Editing a minibinder against gluconokinase

The target is a GntK/IdnK-type gluconokinase from an unclassified Phenylobacterium.

Target sequence: MTPRTLIVVMGVAGSGKSTVGRAMADRLGLPFVEADDFHSAANREKMAAGRPLDDTDRKPWVASLCATLAESEAPVTVLACSALTPAVRRWLAAGFPGVVRYILLSGSAELIGARLAARRGHLVGQALLESQFAALTPPADALVTDVARPVEAVVAELCAELAEFAPH

Starting binder sequence: GKSLEEEFEEFKAKFQEQIYEMLNFLEYYDESDDDEAYEEMQKAFDEIHEEYLEKEEEYLEEMAAQ

Folding the sequences together gives this model.
Amino acid sequence: MTPRTLIVVMGVAGSGKSTVGRAMADRLGLPFVEADDFHSAANREKMAAGRPLDDTDRKPWVASLCATLAESEAPVTVLACSALTPAVRRWLAAGFPGVVRYILLSGSAELIGARLAARRGHLVGQALLESQFAALTPPADALVTDVARPVEAVVAELCAELAEFAPH
Amino acid sequence: GKSLEEEFEEFKAKFQEQIYEMLNFLEYYDESDDDEAYEEMQKAFDEIHEEYLEKEEEYLEEMAAQ
Repeated sequence: MTPRTLIVVMGVAGSGKSTVGRAMADRLGLPFVEADDFHSAANREKMAAGRPLDDTDRKPWVASLCATLAESEAPVTVLACSALTPAVRRWLAAGFPGVVRYILLSGSAELIGARLAARRGHLVGQALLESQFAALTPPADALVTDVARPVEAVVAELCAELAEFAPH
Repeated sequence: GKSLEEEFEEFKAKFQEQIYEMLNFLEYYDESDDDEAYEEMQKAFDEIHEEYLEKEEEYLEEMAAQ
């Protein structure tokens, strides 16, 4: 049995992880999974109460995600997941039965801020977004793609890069 | 003690971590059309973000007074 591959579409809020990941999966004929579907009610309630998550909250989230991924027999799966911290990436690699590949959706703080503001007025200053980018520690082997283009162009480029993973 | 600048930078670092995750949840709820969960998270986000804006204003005023 050939090793399975998990293609993780990662990036900050507003970078388009789910939109790009879903469109790419559809065009390549691959299953798509949304990591945020797997947060517990407790995690959601904690954040809604204004309390930050920590690793004791995140680790079970990743374990639940990996348990579902392990139930599939699909040789390649596309996952939308922020995966911005090394701990989350370590847990994914440990829990997924195969190879994990990362795609980082990259954009300027100005672009990302404008996209967030267009969604019901999420007005977060560029300085805070730039600090978030500075704290980002992506995997060294991530495929980095610029999202300052129409979604269809981003998806077409990624599908060409990842054509070997399409069935057939 | 800590300088005014050091205190603000520590506060900013903690705020940044929390606001980052809140924005991910807001995007998720918006895309899933869960308006009730979105509004609840938006209220929490607005409260935390307002706290940041107040702290930032205090910092800038105190820096200008020095």

All structures here are modelled, and every effect on binding comes from a computed interface score rather than an experiment.

The first candidate carries Q42K in the binder's second helix, where the glutamine hydrogen-bonds to target H122. Predicted binding is weaker. The variant cannot be placed reliably on the target, so the loss of that bond is only a possible cause.

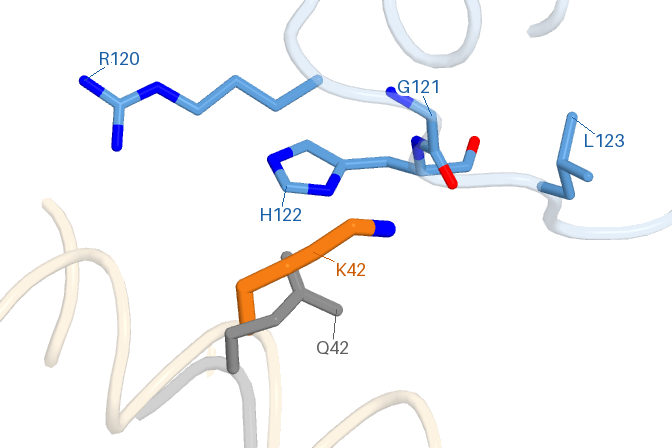
Q42K is overlaid on the parent pose beside target R120, H122 and L123, with the old side chain gray, the new one orange and target residues blue. In every panel, a dashed line is a polar contact in that particular model; only those that persist from model to model count as bonds in the text.

L23K, in the first helix, replaces a leucine that rests against target V124. The modelled interaction gets much weaker, and no dependable pose emerges. A charged side chain probably suits this nonpolar contact poorly.

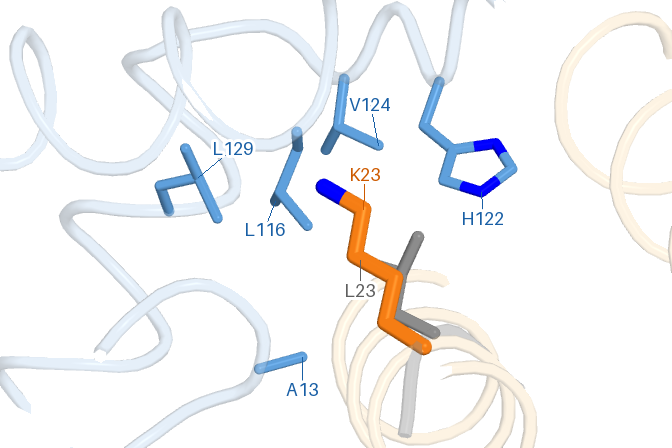
L23K is overlaid on the parent pose near target A13, L116 and V124.

E40R reverses the charge of a second-helix residue lying against target A48. The result is a predicted gain, and the edit enters the parent sequence, the best design so far. The arginine forms a salt bridge with target E45, suggesting that positive charge suits this acidic neighbour.

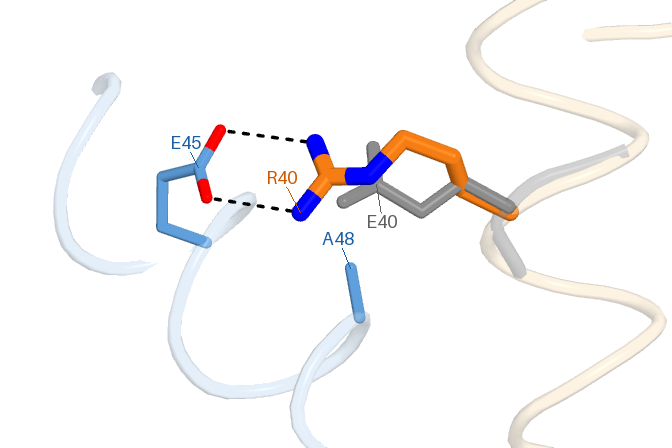
E40R is shown with target E45 and A48.

R40N exchanges that partner of target E45 for asparagine. Predicted binding is much weaker. The short, neutral side chain only grazes target A48, and binder E17 and Q18 lose their bonds to target R58 and G50. Both local and distant losses may contribute.

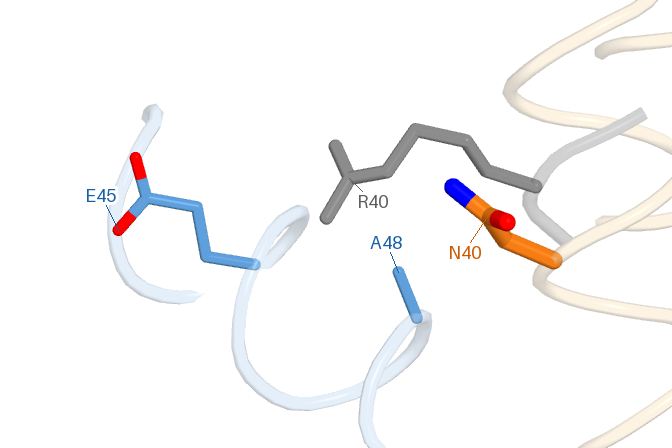
R40N is shown with target E45 and A48.

Y28D removes a first-helix tyrosine that lies against target E34, D36 and D37 and hydrogen-bonds to D37. This candidate is far inferior by the score. Its placement is uncertain, but the acidic patch would be expected to repel an aspartate.

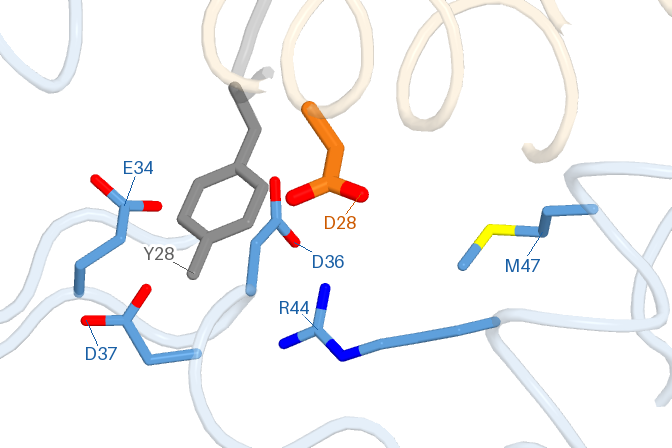
Y28D appears with target E34, D36 and D37.

The next candidate combines L23I and R40V. In the parent sequence, L23 lightly touches target A13 and V124, while R40 pairs with target E45. A large predicted loss follows. The isoleucine meets target A13 and L129, and the valine merely brushes A48. Given R40N, losing the arginine could suffice, so L23I cannot be judged separately.

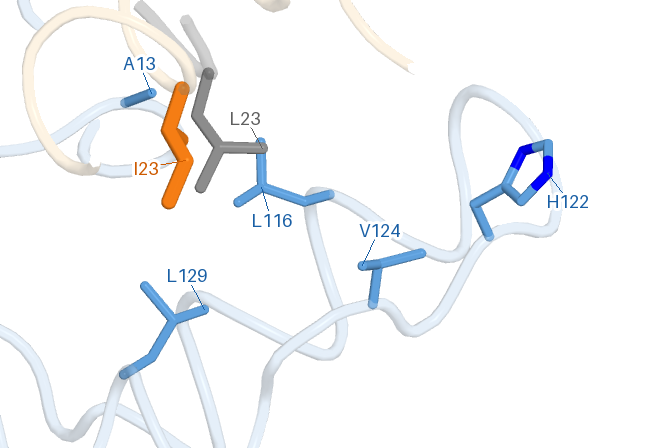
L23I appears with target A13, V124 and L129.

Y52F removes the hydroxyl from a second-helix residue with no persistent target contact. Predicted binding is essentially unchanged, and the tyrosine stays. Phenylalanine makes no lasting contact either, which probably explains the tolerance.

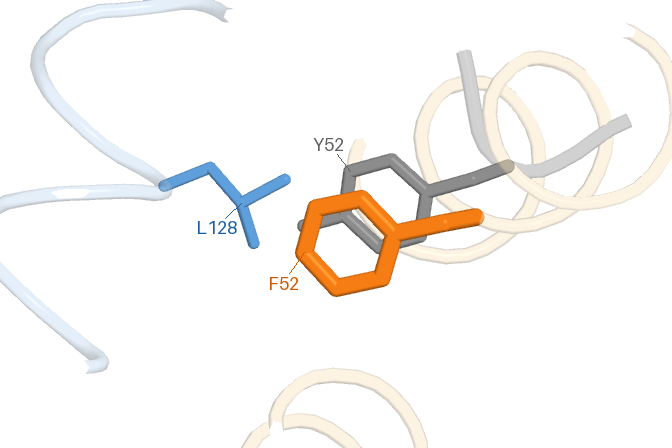
Y52F is drawn with target L128.

Y20Q and N24D come together in the first helix, where Y20 touches target Q132 and N24 hydrogen-bonds to target K17 and D36. The pair is predicted to improve binding and joins the parent sequence. Binder Q20 fits against target V12, L84 and Q132, hydrogen-bonding to Q132 and the backbone of A13. Binder D24 forms a salt bridge with target K17. Either the new hydrogen bonds or the charge pairing could explain the gain, since neither edit is tested alone.

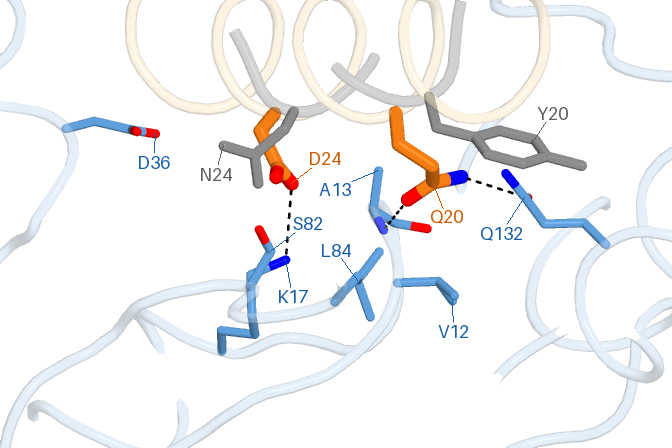
Y20Q and N24D are shown among target V12, A13, K17, D36, L84 and Q132.

D30N and E31L neutralize the end of the first helix, where D30 forms salt bridges with target R119 and R120, and E31 with R119. The modelled interaction gets far weaker. The binder shifts, its N30 finds no stable partner, and its L31 scarcely reaches target R120. These arginines appear to favor acidic partners, though the edits' shares are unknown.

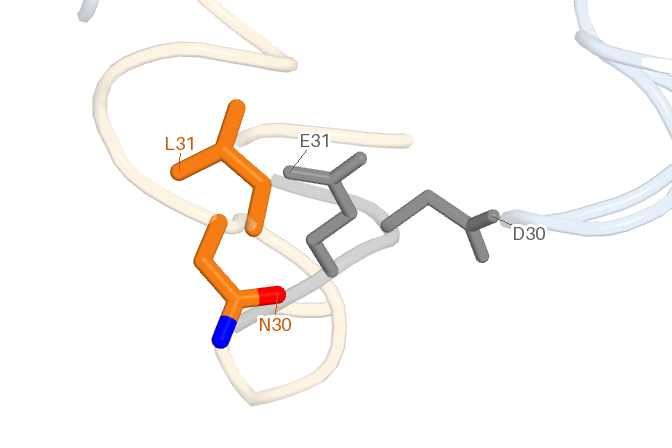
D30N and E31L are shown with the parent binder overlaid on the new pose and no target residue near enough to draw.

Another candidate pairs Q16E with R40K. First-helix Q16 touches and hydrogen-bonds to target L128 and Q132, while R40 bridges to target E45. The score is about level, and neither edit is kept. Binder E16 retains target Q132 and hydrogen-bonds to S131, whereas binder K40 only skims target A48. Positive charge at position 40 may suffice without a direct bridge, or the edits may offset each other.

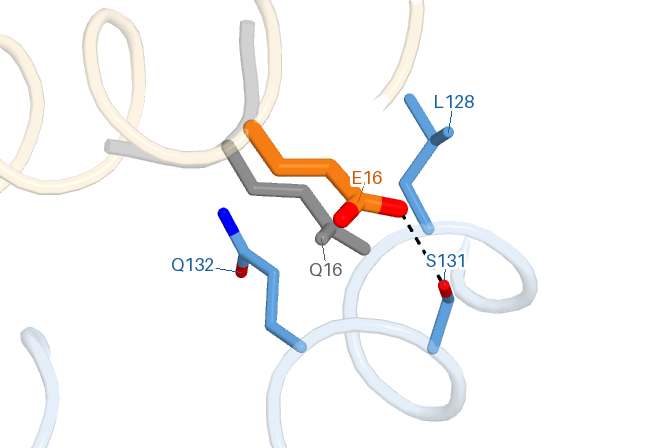
Q16E is drawn with target L128, S131 and Q132.

E21Q comes with the reversion R40E. First-helix E21 contacts target L53 and forms a salt bridge with R58, as binder R40 does with target E45. Together the edits are predicted to impair binding greatly. In a shifted pose, binder Q21 lies against target L53 and D54, and binder E40 grazes target A49 and G50. The lost charge pairing at both sites is a likely cause.

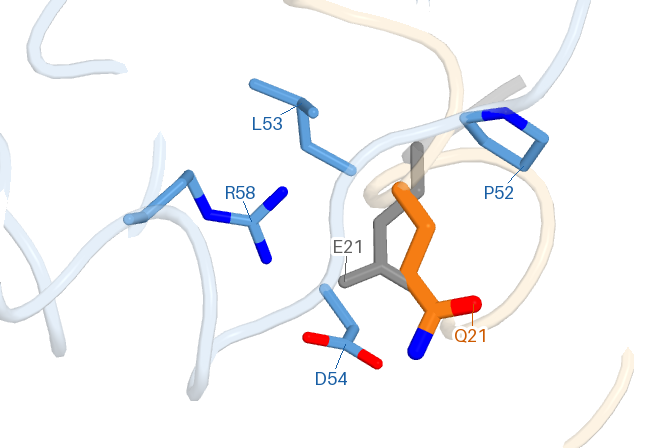
E21Q is shown near target L53, D54 and R58, with the parent binder overlaid on the new pose.

E9F and F25Y both alter the first helix. E9 has no regular target partner, while F25 sits against target H39, R44 and M47. Predicted binding is weaker. Binder F9 stays out of contact, and Y25 keeps the ring's neighbours while adding a hydrogen bond to the backbone of target D36. Binder E17, however, loses its bridge to target R58. The hydroxyl may disturb the fit, but E9F could also contribute.

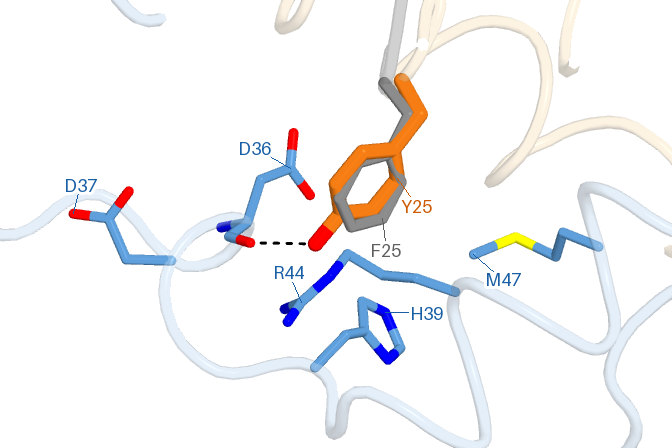
F25Y appears with target D36, H39, R44 and M47.

E17I replaces a first-helix glutamate that pairs with target R58. The modelled interaction holds about steady, and E17 is retained. The isoleucine leans on target T85, a contact that may compensate for the missing salt bridge.

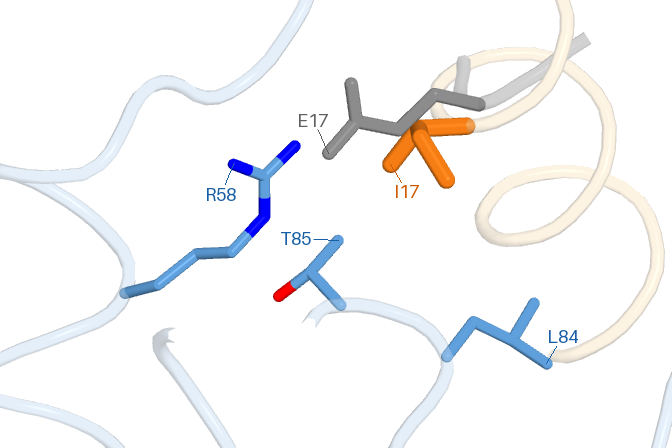
E17I appears with target R58, L84 and T85.

D30I puts a branched hydrocarbon in place of the aspartate bridging target R119 and R120. The predicted loss is large. There is no trustworthy pose to inspect, but this result and the candidate containing D30N both suggest that the negative charge matters.

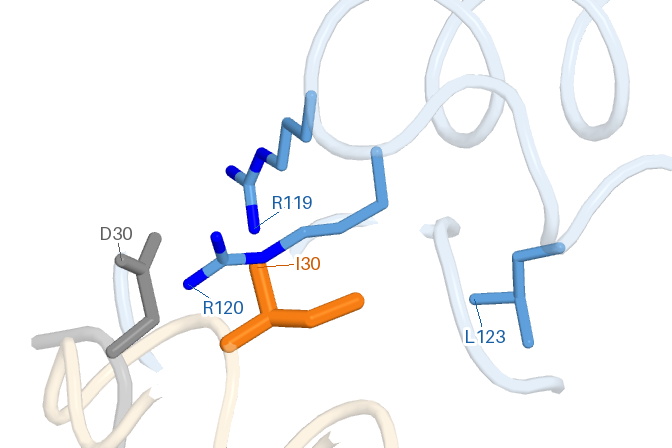
D30I is drawn with target R119, R120 and L123.

E21F substitutes a ring for the glutamate that meets target L53 and R58. Predicted binding is much weaker. The phenylalanine settles against target R58 and W61, but this packing apparently cannot replace the salt bridge, which glutamine also fails to supply.

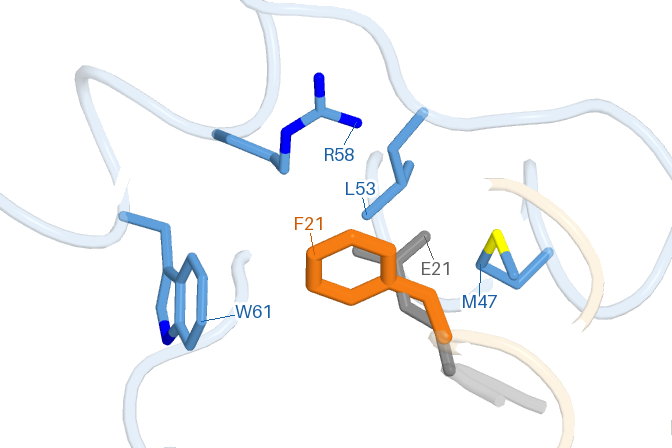
E21F is drawn with target L53, R58 and W61.

F25M changes the residue nestled against target H39, R44 and M47. This candidate is superior by the score and becomes the parent sequence. Methionine keeps target R44 and M47 and trades H39 for D36. A slimmer, flexible side chain may fit here more easily than either aromatic ring. The gain comes even though binder D24 now sits close to the like-charged target D36.

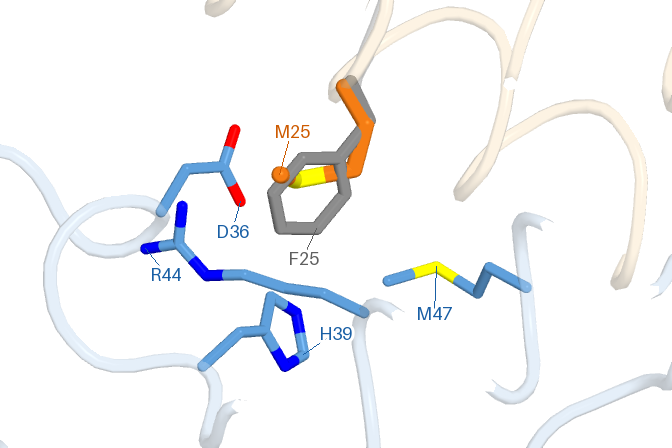
F25M is shown with target D36, H39, R44 and M47.

Q18Y replaces a first-helix glutamine that touches target P52 and hydrogen-bonds to the backbone of G50. The edit brings a large predicted loss. Tyrosine preserves the proline contact but not the hydrogen bond, suggesting that this target loop favors the reach and geometry of the amide.

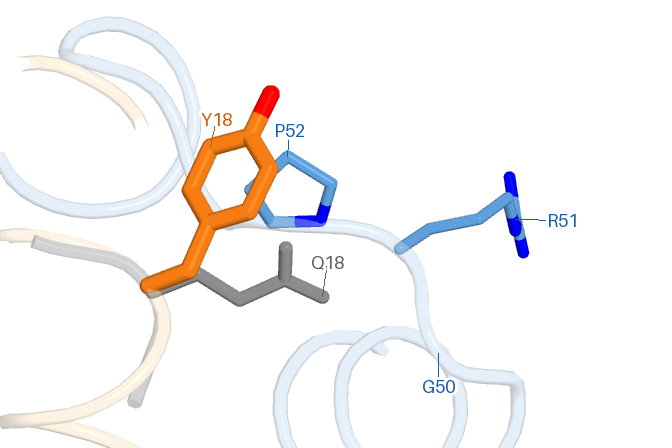
Q18Y is shown beside target G50, R51 and P52.

I19N alters a first-helix residue in only glancing contact with target V124 and L128. The modelled interaction gets weaker. Asparagine touches target P52, while binder Q16 and E17 lose their bonds to target S131 and R58. The local contacts offer no clear explanation, though asparagine's low helix propensity may play a part.

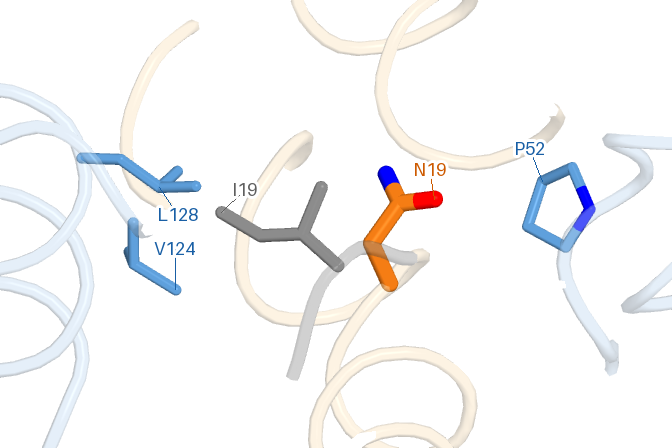
I19N is shown with target P52, V124 and L128.

The best design overall carries Y20Q, N24D, F25M and E40R. Its interface is modelled with confidence, and its predicted binding is far stronger than that of the starting design.

Final binder sequence: GKSLEEEFEEFKAKFQEQIQEMLDMLEYYDESDDDEAYERMQKAFDEIHEEYLEKEEEYLEEMAAQ

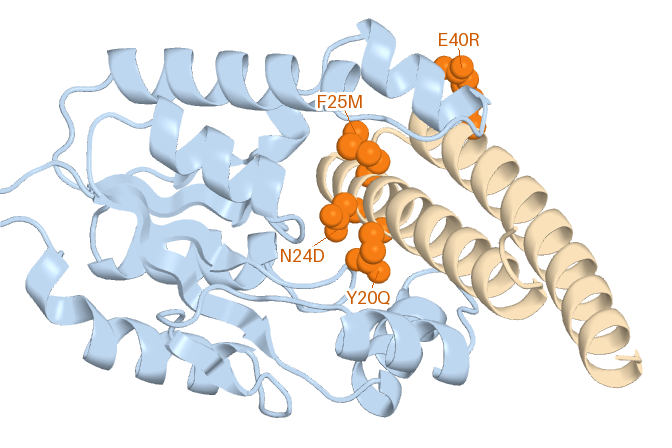
The final complex shows the target in pale blue, the binder in pale orange and the side chains changed by Y20Q, N24D, F25M and E40R as orange spheres.

The predictions favor a binder that matches the target's charges site by site. The first helix carries most of the interface, with acidic side chains at 21, facing target R58, and at 30 and perhaps 31, facing the target's R119 and R120 loop. It also does best with glutamine at 18 for the target G50 backbone, Q20 and D24 together near target Q132 and K17, flexible methionine at 25, and tyrosine at 28 on the acidic patch. Nonpolar residues are preferred at 19 and 23. On the second helix, the predictions favor positive charge at 40, with arginine reaching target E45, and glutamine at 42 beside target H122.

Binder positions 17 and 52 tolerate the substitutions tried. The edits to avoid are lysine at 23 or 42, aspartate at 28, asparagine at 19, aromatic rings at 18 or 21, and removal of the charge at 21, 30 or 40.